# Fitting a nanobody to an acylphosphatase sheet

How can a binder cover exposed hydrophobic side chains without stranding the charged groups beside them? The acylphosphatase from Motilimonas poses this problem on a face of its beta sheet, where leucine and valine lie among acidic and basic residues. All structures and outcomes here come from computational prediction, and real binding may differ.

Target sequence: MAHIGVEVLVSGVVQGVGFRFFTTREAEKLEITGHVSNLADGDVRVEAYGDPANIKTLLAWLEHGPNSAKVAHLVAKEIPFKQVHAFTVE

Starting nanobody: QVQLVESGGGLVQAGGSLRLSCAASGFTGRIVKMYWYRQAPGKEREWVAAIAVDGDYTRYADSVKGRFTISRDNAKNTVYLQMNSLKPEDTAVYYCNVYTFGSGSPNNKYWGQGTQVTVSA

Co-folded model of the target and the binder:
Amino acid sequence: MAHIGVEVLVSGVVQGVGFRFFTTREAEKLEITGHVSNLADGDVRVEAYGDPANIKTLLAWLEHGPNSAKVAHLVAKEIPFKQVHAFTVE
Amino acid sequence: QVQLVESGGGLVQAGGSLRLSCAASGFTGRIVKMYWYRQAPGKEREWVAAIAVDGDYTRYADSVKGRFTISRDNAKNTVYLQMNSLKPEDTAVYYCNVYTFGSGSPNNKYWGQGTQVTVSA
């Protein structure tokens, strides 16, 4: 089954709450590569590549994030797979 | 061709109000958020406000919270910034931008001319 990519914007109380750290941990468990970054407007951006079922699992997790976060809005779109060898914080 | 056109700036006394507009056109990806930024002389461009295109979410920089209101017209791909209780510290060139899903990070690559807001004491 071909790998896919996803681009996600996560809004709410999502910076300064460990969101990037815990996203990295979840992605690594799911063998997902890509990166997570903080944006100037307070959003978190995720670019993720992996197996479609594992991407779906990551997306479900991102709707809530770690316990310290409050996710108010999430929007995602499938993007073409890109070969990246790790999941990093940017 | 990508185009961002800001308007509505001007000279206003402290305590006054202005309403900015920005029309976005020529983007090939799906616009999912729209933003206002500003740049004061000698400073870096800073984020001011954001709105999700579906209208369910807005956010403001602490320095403008309670004074500025972001809104949009989806039919026109236009974002607005209502600025009330203006202060001299709000003096800047105001820019809009958008976030599109798709290839790379195109949002910060294309900037319009901006619109000057000058607030006199």

Numbering is sequential along each chain and follows no antibody scheme. In the starting model, binder K33 forms salt bridges with target loop residues D41 and D43. Binder Y57 lies against target S11, G12, A72 and H73, while binder Y99 and F101 meet the strands around target E7 and L9. Each step mutates the incumbent, the best design so far.

## Step 1: Y57->T + Y99->L

In predicted binding, the incumbent has a large advantage. The mutations remove tyrosines from CDR2 and CDR3 that hydrogen-bond to the target, Y57 to the G12 backbone and Y99 to E7 and R45. The variant cannot be placed reliably, so its contacts are unknown.

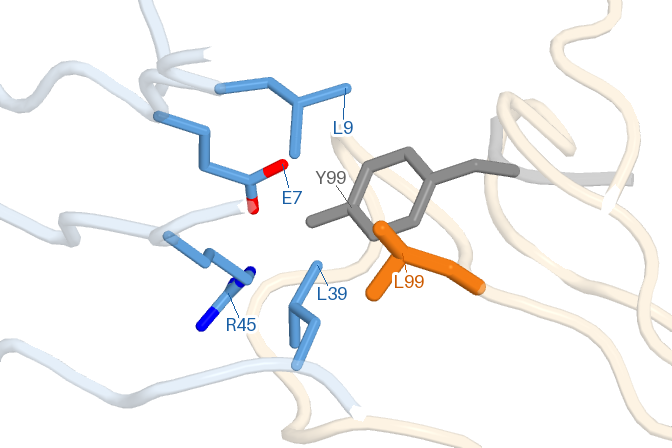
Y99->L near target E7, L9, L39 and R45, with the old side chain gray, the new one orange and target residues blue. Each close-up shows one of several predicted models, with close polar atoms joined by dashes; the description keeps to bonds found in a majority of the models.

## Step 2: Y57->H + Y99->L

Against the incumbent, this pair is predicted to be far worse. Histidine keeps a ring at position 57, yet again no dependable binding geometry emerges. Suspicion falls on the shared Y99->L, although neither step isolates it.

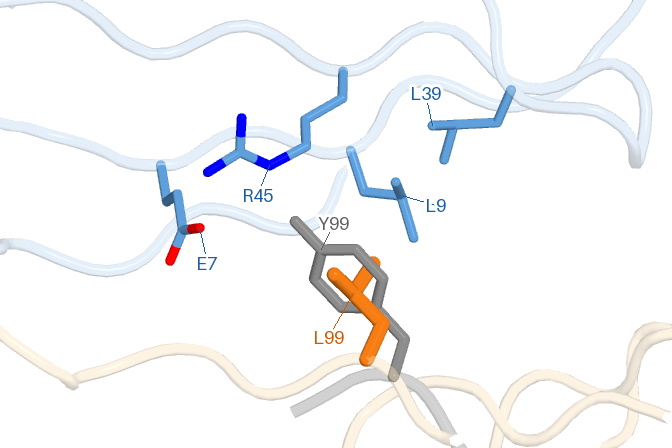
Y99->L beside target E7, L9, L39 and R45.

## Step 3: F101->L

Carrying this mutation, the nanobody is expected to bind about as well as the incumbent. In CDR3, leucine loses target L9 but still meets E7, V75, A76 and K77, so a smaller hydrophobic group appears adequate. With no gain, F101 stays.

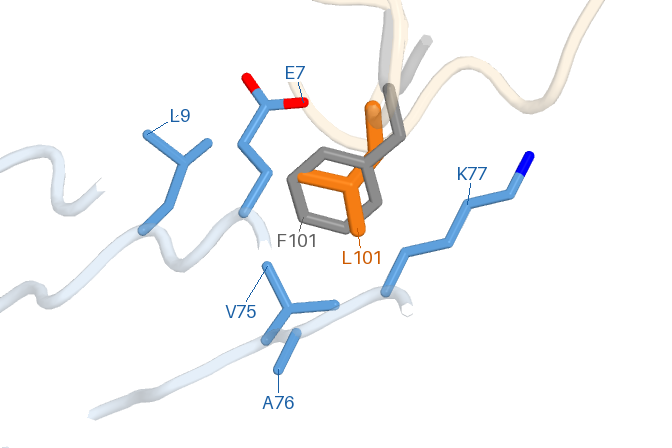
F101->L among target E7, L9, V75, A76 and K77.

## Step 4: K33->Q + F101->D

The predicted advantage goes heavily to the incumbent, and the variant has no trustworthy placement. Glutamine in CDR1 cannot reproduce lysine's salt bridges to target D41 and D43, while aspartate would bring negative charge near target E7 and V75. Either change could be responsible.

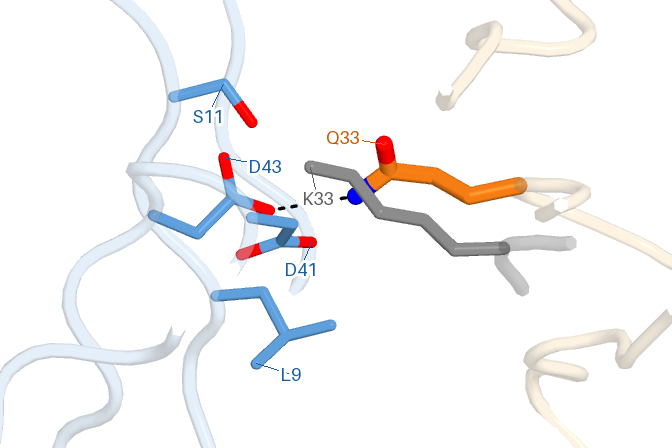
K33->Q with target L9, S11, D41 and D43.

## Step 5: Y57->E + G102->D

The computed result is roughly equivalent, and the incumbent stays. Binder E57 has no lasting target contact, and hydrogen bonds to target S11 and H73 disappear elsewhere. However, binder D102 keeps its backbone bond to target E7 and pairs with K77, while binder R59 pairs with target D43. These new salt bridges may offset the losses.

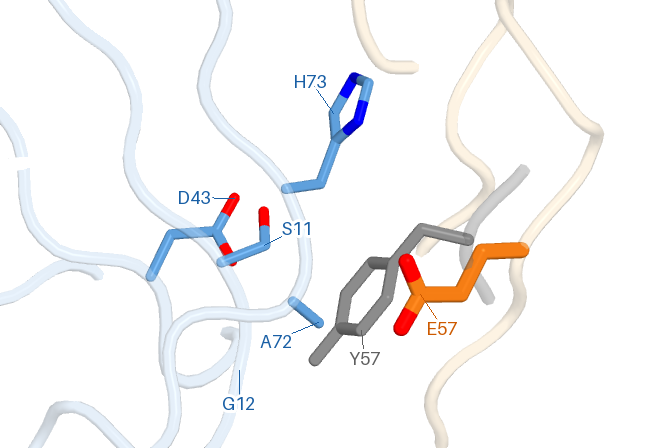
Y57->E near target S11, G12, D43, A72 and H73.

## Step 6: A52->Y + G55->S

With these CDR2 mutations, the nanobody is predicted to bind more strongly, and it becomes the incumbent. Where alanine only grazes target H73, tyrosine covers L9, H73 and V75 and hydrogen-bonds to S11 and D43. A ring tipped with a hydroxyl plausibly suits this mixed surface.

Binder S55 adds packing and a hydrogen bond at target H73, so the credit cannot be divided. Elsewhere, binder K33 and D54 give up their bonds to target S11 and H73, and binder R59 gains a salt bridge to target D43.

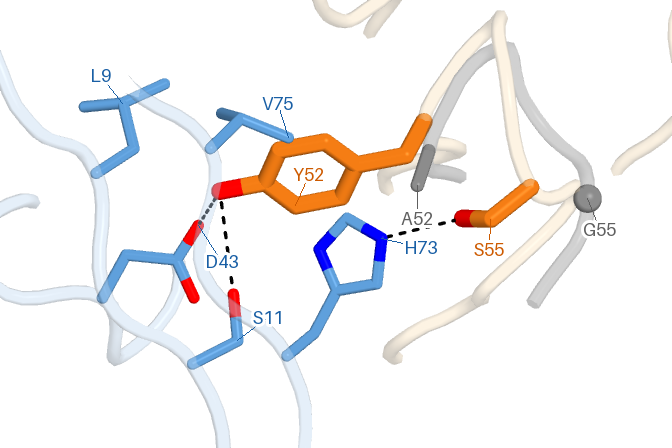
A52->Y + G55->S with target L9, S11, D43, H73 and V75.

## Step 7: Y35->K + Y99->M

The modelled comparison favors the incumbent. Binder K35, in CDR1, gains a salt bridge to target D41, but M99 touches only target L9. Methionine cannot replace tyrosine's hydrogen bonds to target E7 and R45, a loss that may outweigh the new charge pair.

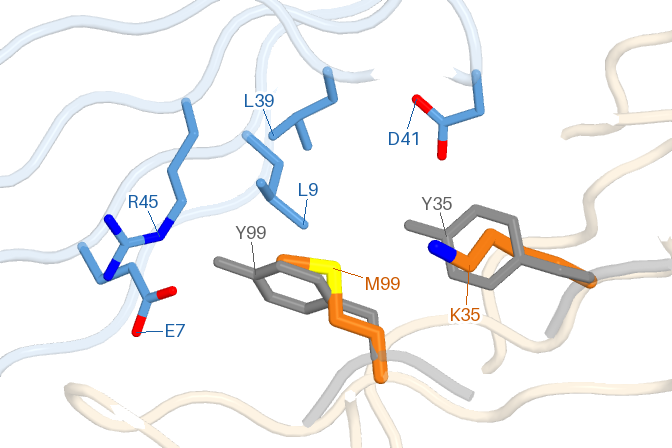
Y35->K + Y99->M near target E7, L9, D41 and R45.

## Step 8: Y57->I + Y99->I

Relative to the incumbent, the prediction is far worse. Binder I57 keeps target H73 but loses S11 and A72, and binder I99 keeps only target L9. Binder S55 also loses its hydrogen bond. The isoleucines seem to lack the reach and polarity of the tyrosines, and extra packing by binder F101 does not compensate.

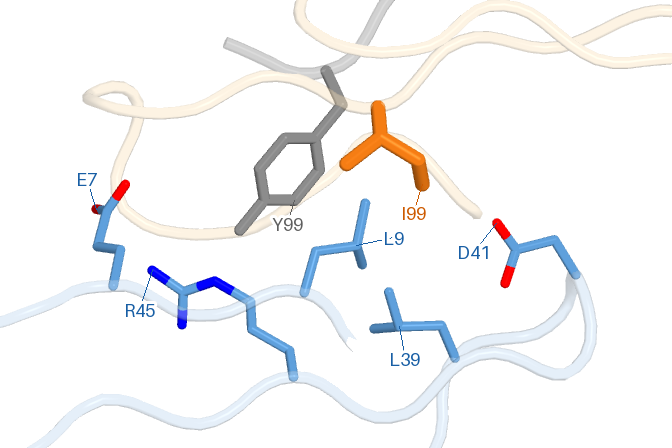
Y99->I with target E7, L9, L39, D41 and R45.

## Step 9: M34->Y + G102->P

This variant is expected to bind much like the incumbent and is not kept. Neither residue at CDR1 position 34 engages the target. Proline has no backbone NH, and position 102 loses its hydrogen bond to target E7. The backbone of binder S103 takes up that role, which may explain the tie.

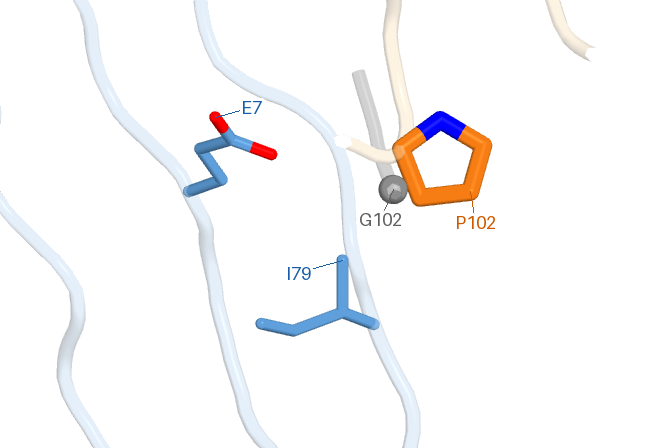
G102->P beside target E7 and I79.

## Step 10: Y52->L + F101->A

The incumbent holds a wide predicted advantage. Binder L52 retains only target H73, losing both hydrogen bonds, and binder A101 merely brushes target V75 and K77. The nanobody shifts on the sheet, suggesting that one or both rings help set its position.

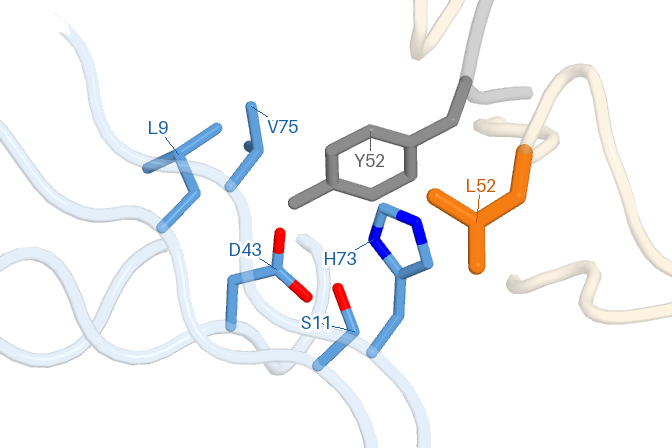
Y52->L among target L9, S11, D43, H73 and V75.

## Step 11: S55->N

Set against the incumbent, this mutation is computed to be about equivalent. Asparagine keeps the hydrogen bond to target H73 without serine's packing, and binder D54 bonds to that histidine again. Either small polar residue seems to serve, and S55 stays.

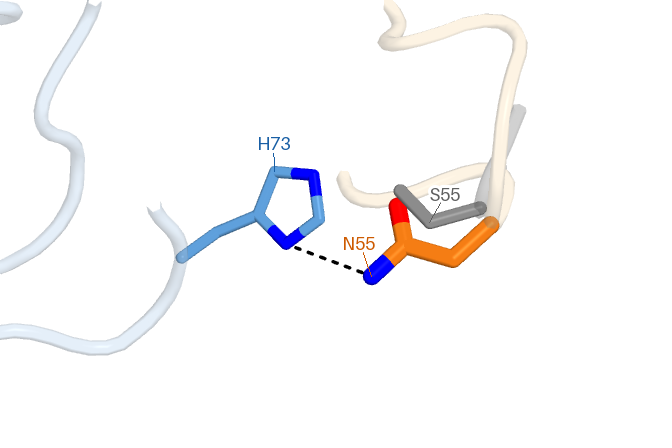
S55->N next to target H73.

## Step 12: F101->W

Carrying tryptophan, the nanobody is predicted to be a stronger binder and becomes the incumbent. Both rings lie against target E7, V75, A76 and K77, so the contacts alone do not explain the gain. The broader indole may cover the same patch more completely.

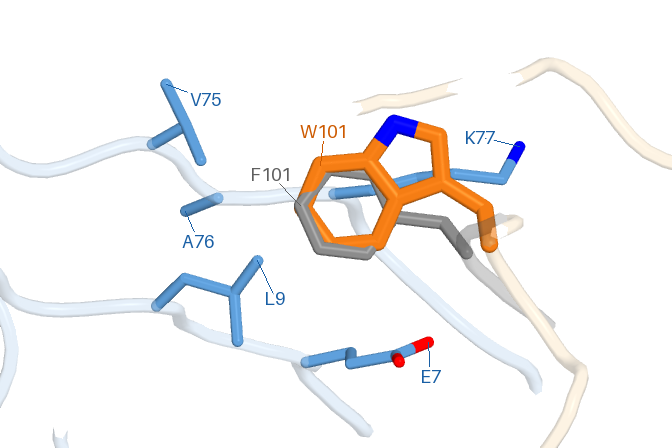
F101->W with target E7, L9, V75, A76 and K77.

## Step 13: R59->Q + S105->G

The predicted advantage goes to the variant, and both mutations are carried forward. In CDR2, glutamine hydrogen-bonds to target D43, replacing arginine's salt bridge there and its bonds to the G12 and D41 backbones. In CDR3, G105 comes into light contact with target E7 and R45, which serine does not.

Binder V32 now meets target L9, and binder Y35 hydrogen-bonds to target D41. Smaller residues may let the surfaces settle closer, though their separate effects are unknown.

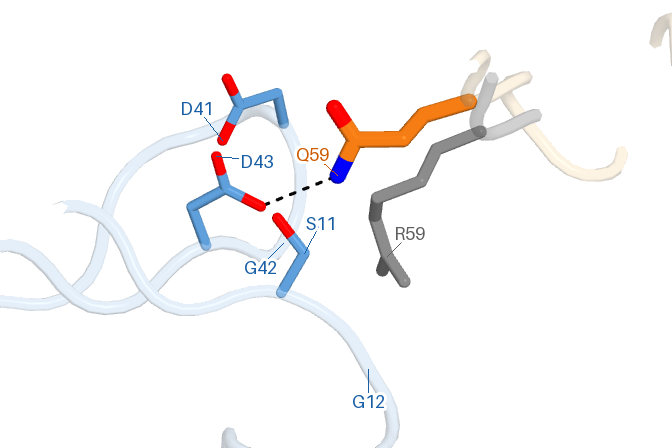
R59->Q near target S11, G12, D41, G42 and D43.

## Step 14: G102->P

Against this incumbent, proline is predicted to be far worse. The backbone bond to target E7 goes, and binder V32 and K33 lose target L9. Binder W101 gains a bond to target E7, but the substitute bond from binder S103 seen in step 9 does not appear. The surrounding sequence now differs, and the loop may no longer accommodate proline in the same way.

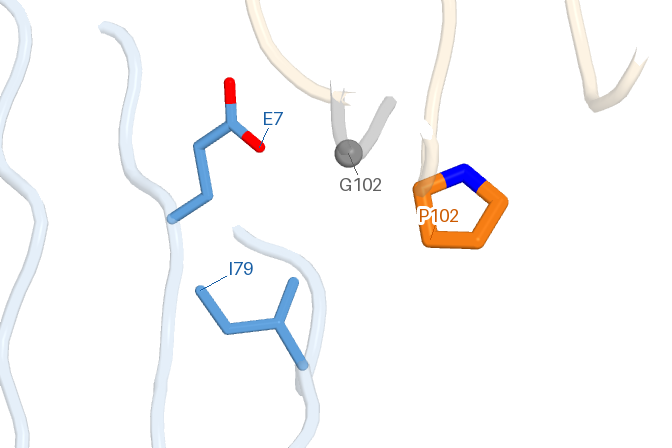
G102->P with target E7 and I79.

## Step 15: V32->W + G104->Q

With this pair, the nanobody is expected to bind much more weakly than the incumbent. In CDR1, W32 extends beyond target L9 to E7, V75 and K77, where binder W101 already sits. Binder K33, Y99 and W101 each lose some packing, which suggests crowding. Binder Q104 loses glycine's slight contact with target E7 and may also restrict CDR3.

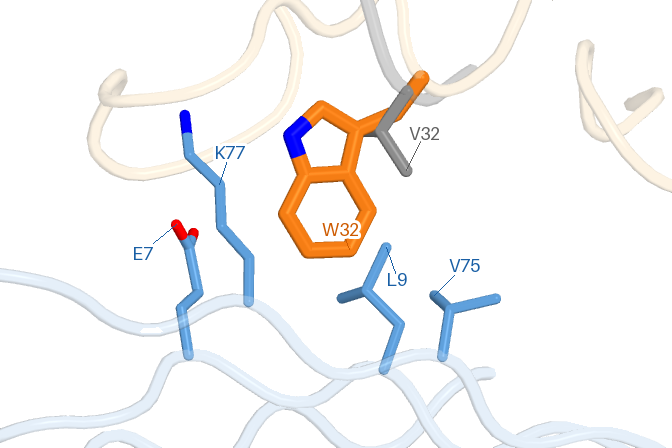
V32->W among target E7, L9, V75 and K77.

## Step 16: V53->T + G105->S

In modelled binding, the advantage is the incumbent's. Neither residue at CDR2 position 53 holds a target contact, and binder S105 grazes target R45 but no longer E7. Binder V32, K33 and Y52 all lose target L9, implying an indirect change in fit. This agrees with a preference for glycine at 105, but V53->T may contribute.

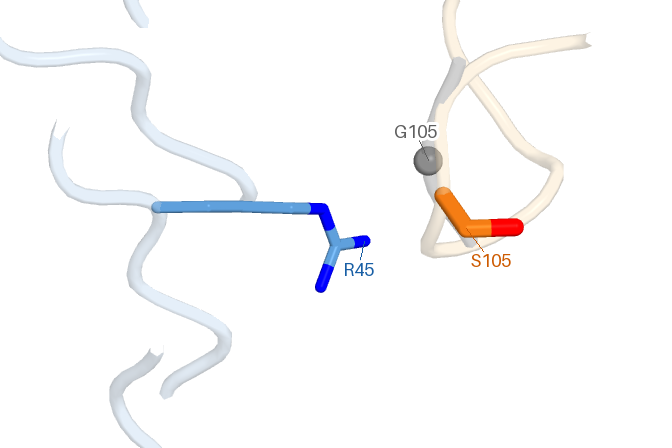
G105->S beside target R45.

## The resulting design: A52->Y + G55->S + R59->Q + F101->W + S105->G

The incumbent from step 13 is the best overall. It is predicted to bind far better than the start, and its interface is modelled with confidence.

Final sequence: QVQLVESGGGLVQAGGSLRLSCAASGFTGRIVKMYWYRQAPGKEREWVAAIYVDSDYTQYADSVKGRFTISRDNAKNTVYLQMNSLKPEDTAVYYCNVYTWGSGGPNNKYWGQGTQVTVSA

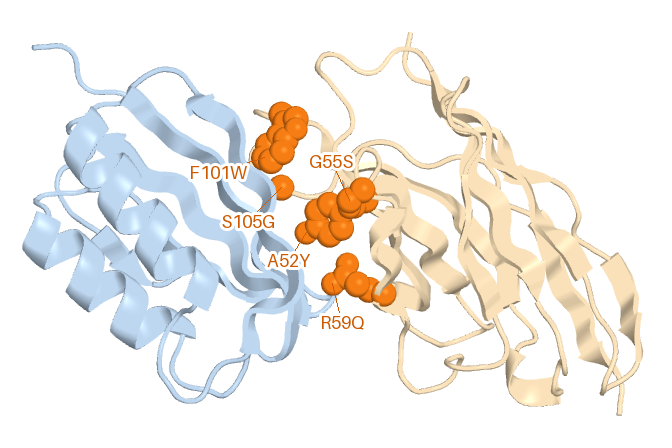
The final complex, with the target pale blue, the binder pale orange and side chains that differ from the start as orange spheres.

## What this target wants from a binder

The predictions favor aromatic residues across the sheet, with polar tips where the target offers partners. Binder Y52 covers target L9 and V75 while bonding to S11 and D43, and binder Y99 bonds to target E7 and R45. Every variant lacking either tyrosine once it is in place fares worse, though each carries a second mutation. Binder position 101 accepts leucine or phenylalanine but does best with tryptophan.

At the target's acidic D41 and D43, the favored design presents a positive K33 supported by hydrogen bonds from Y35 and Q59. A small polar residue at binder position 55 suits target H73, while binder Y57 appears replaceable when other contacts compensate.

The predictions also favor keeping binder position 32 small and retaining the CDR3 glycines at 104 and 105, although this evidence comes from paired mutations. They argue against neutralizing K33, trading the central tyrosines for aliphatic residues, or leaving target E7 without a hydrogen bond from the CDR3 backbone.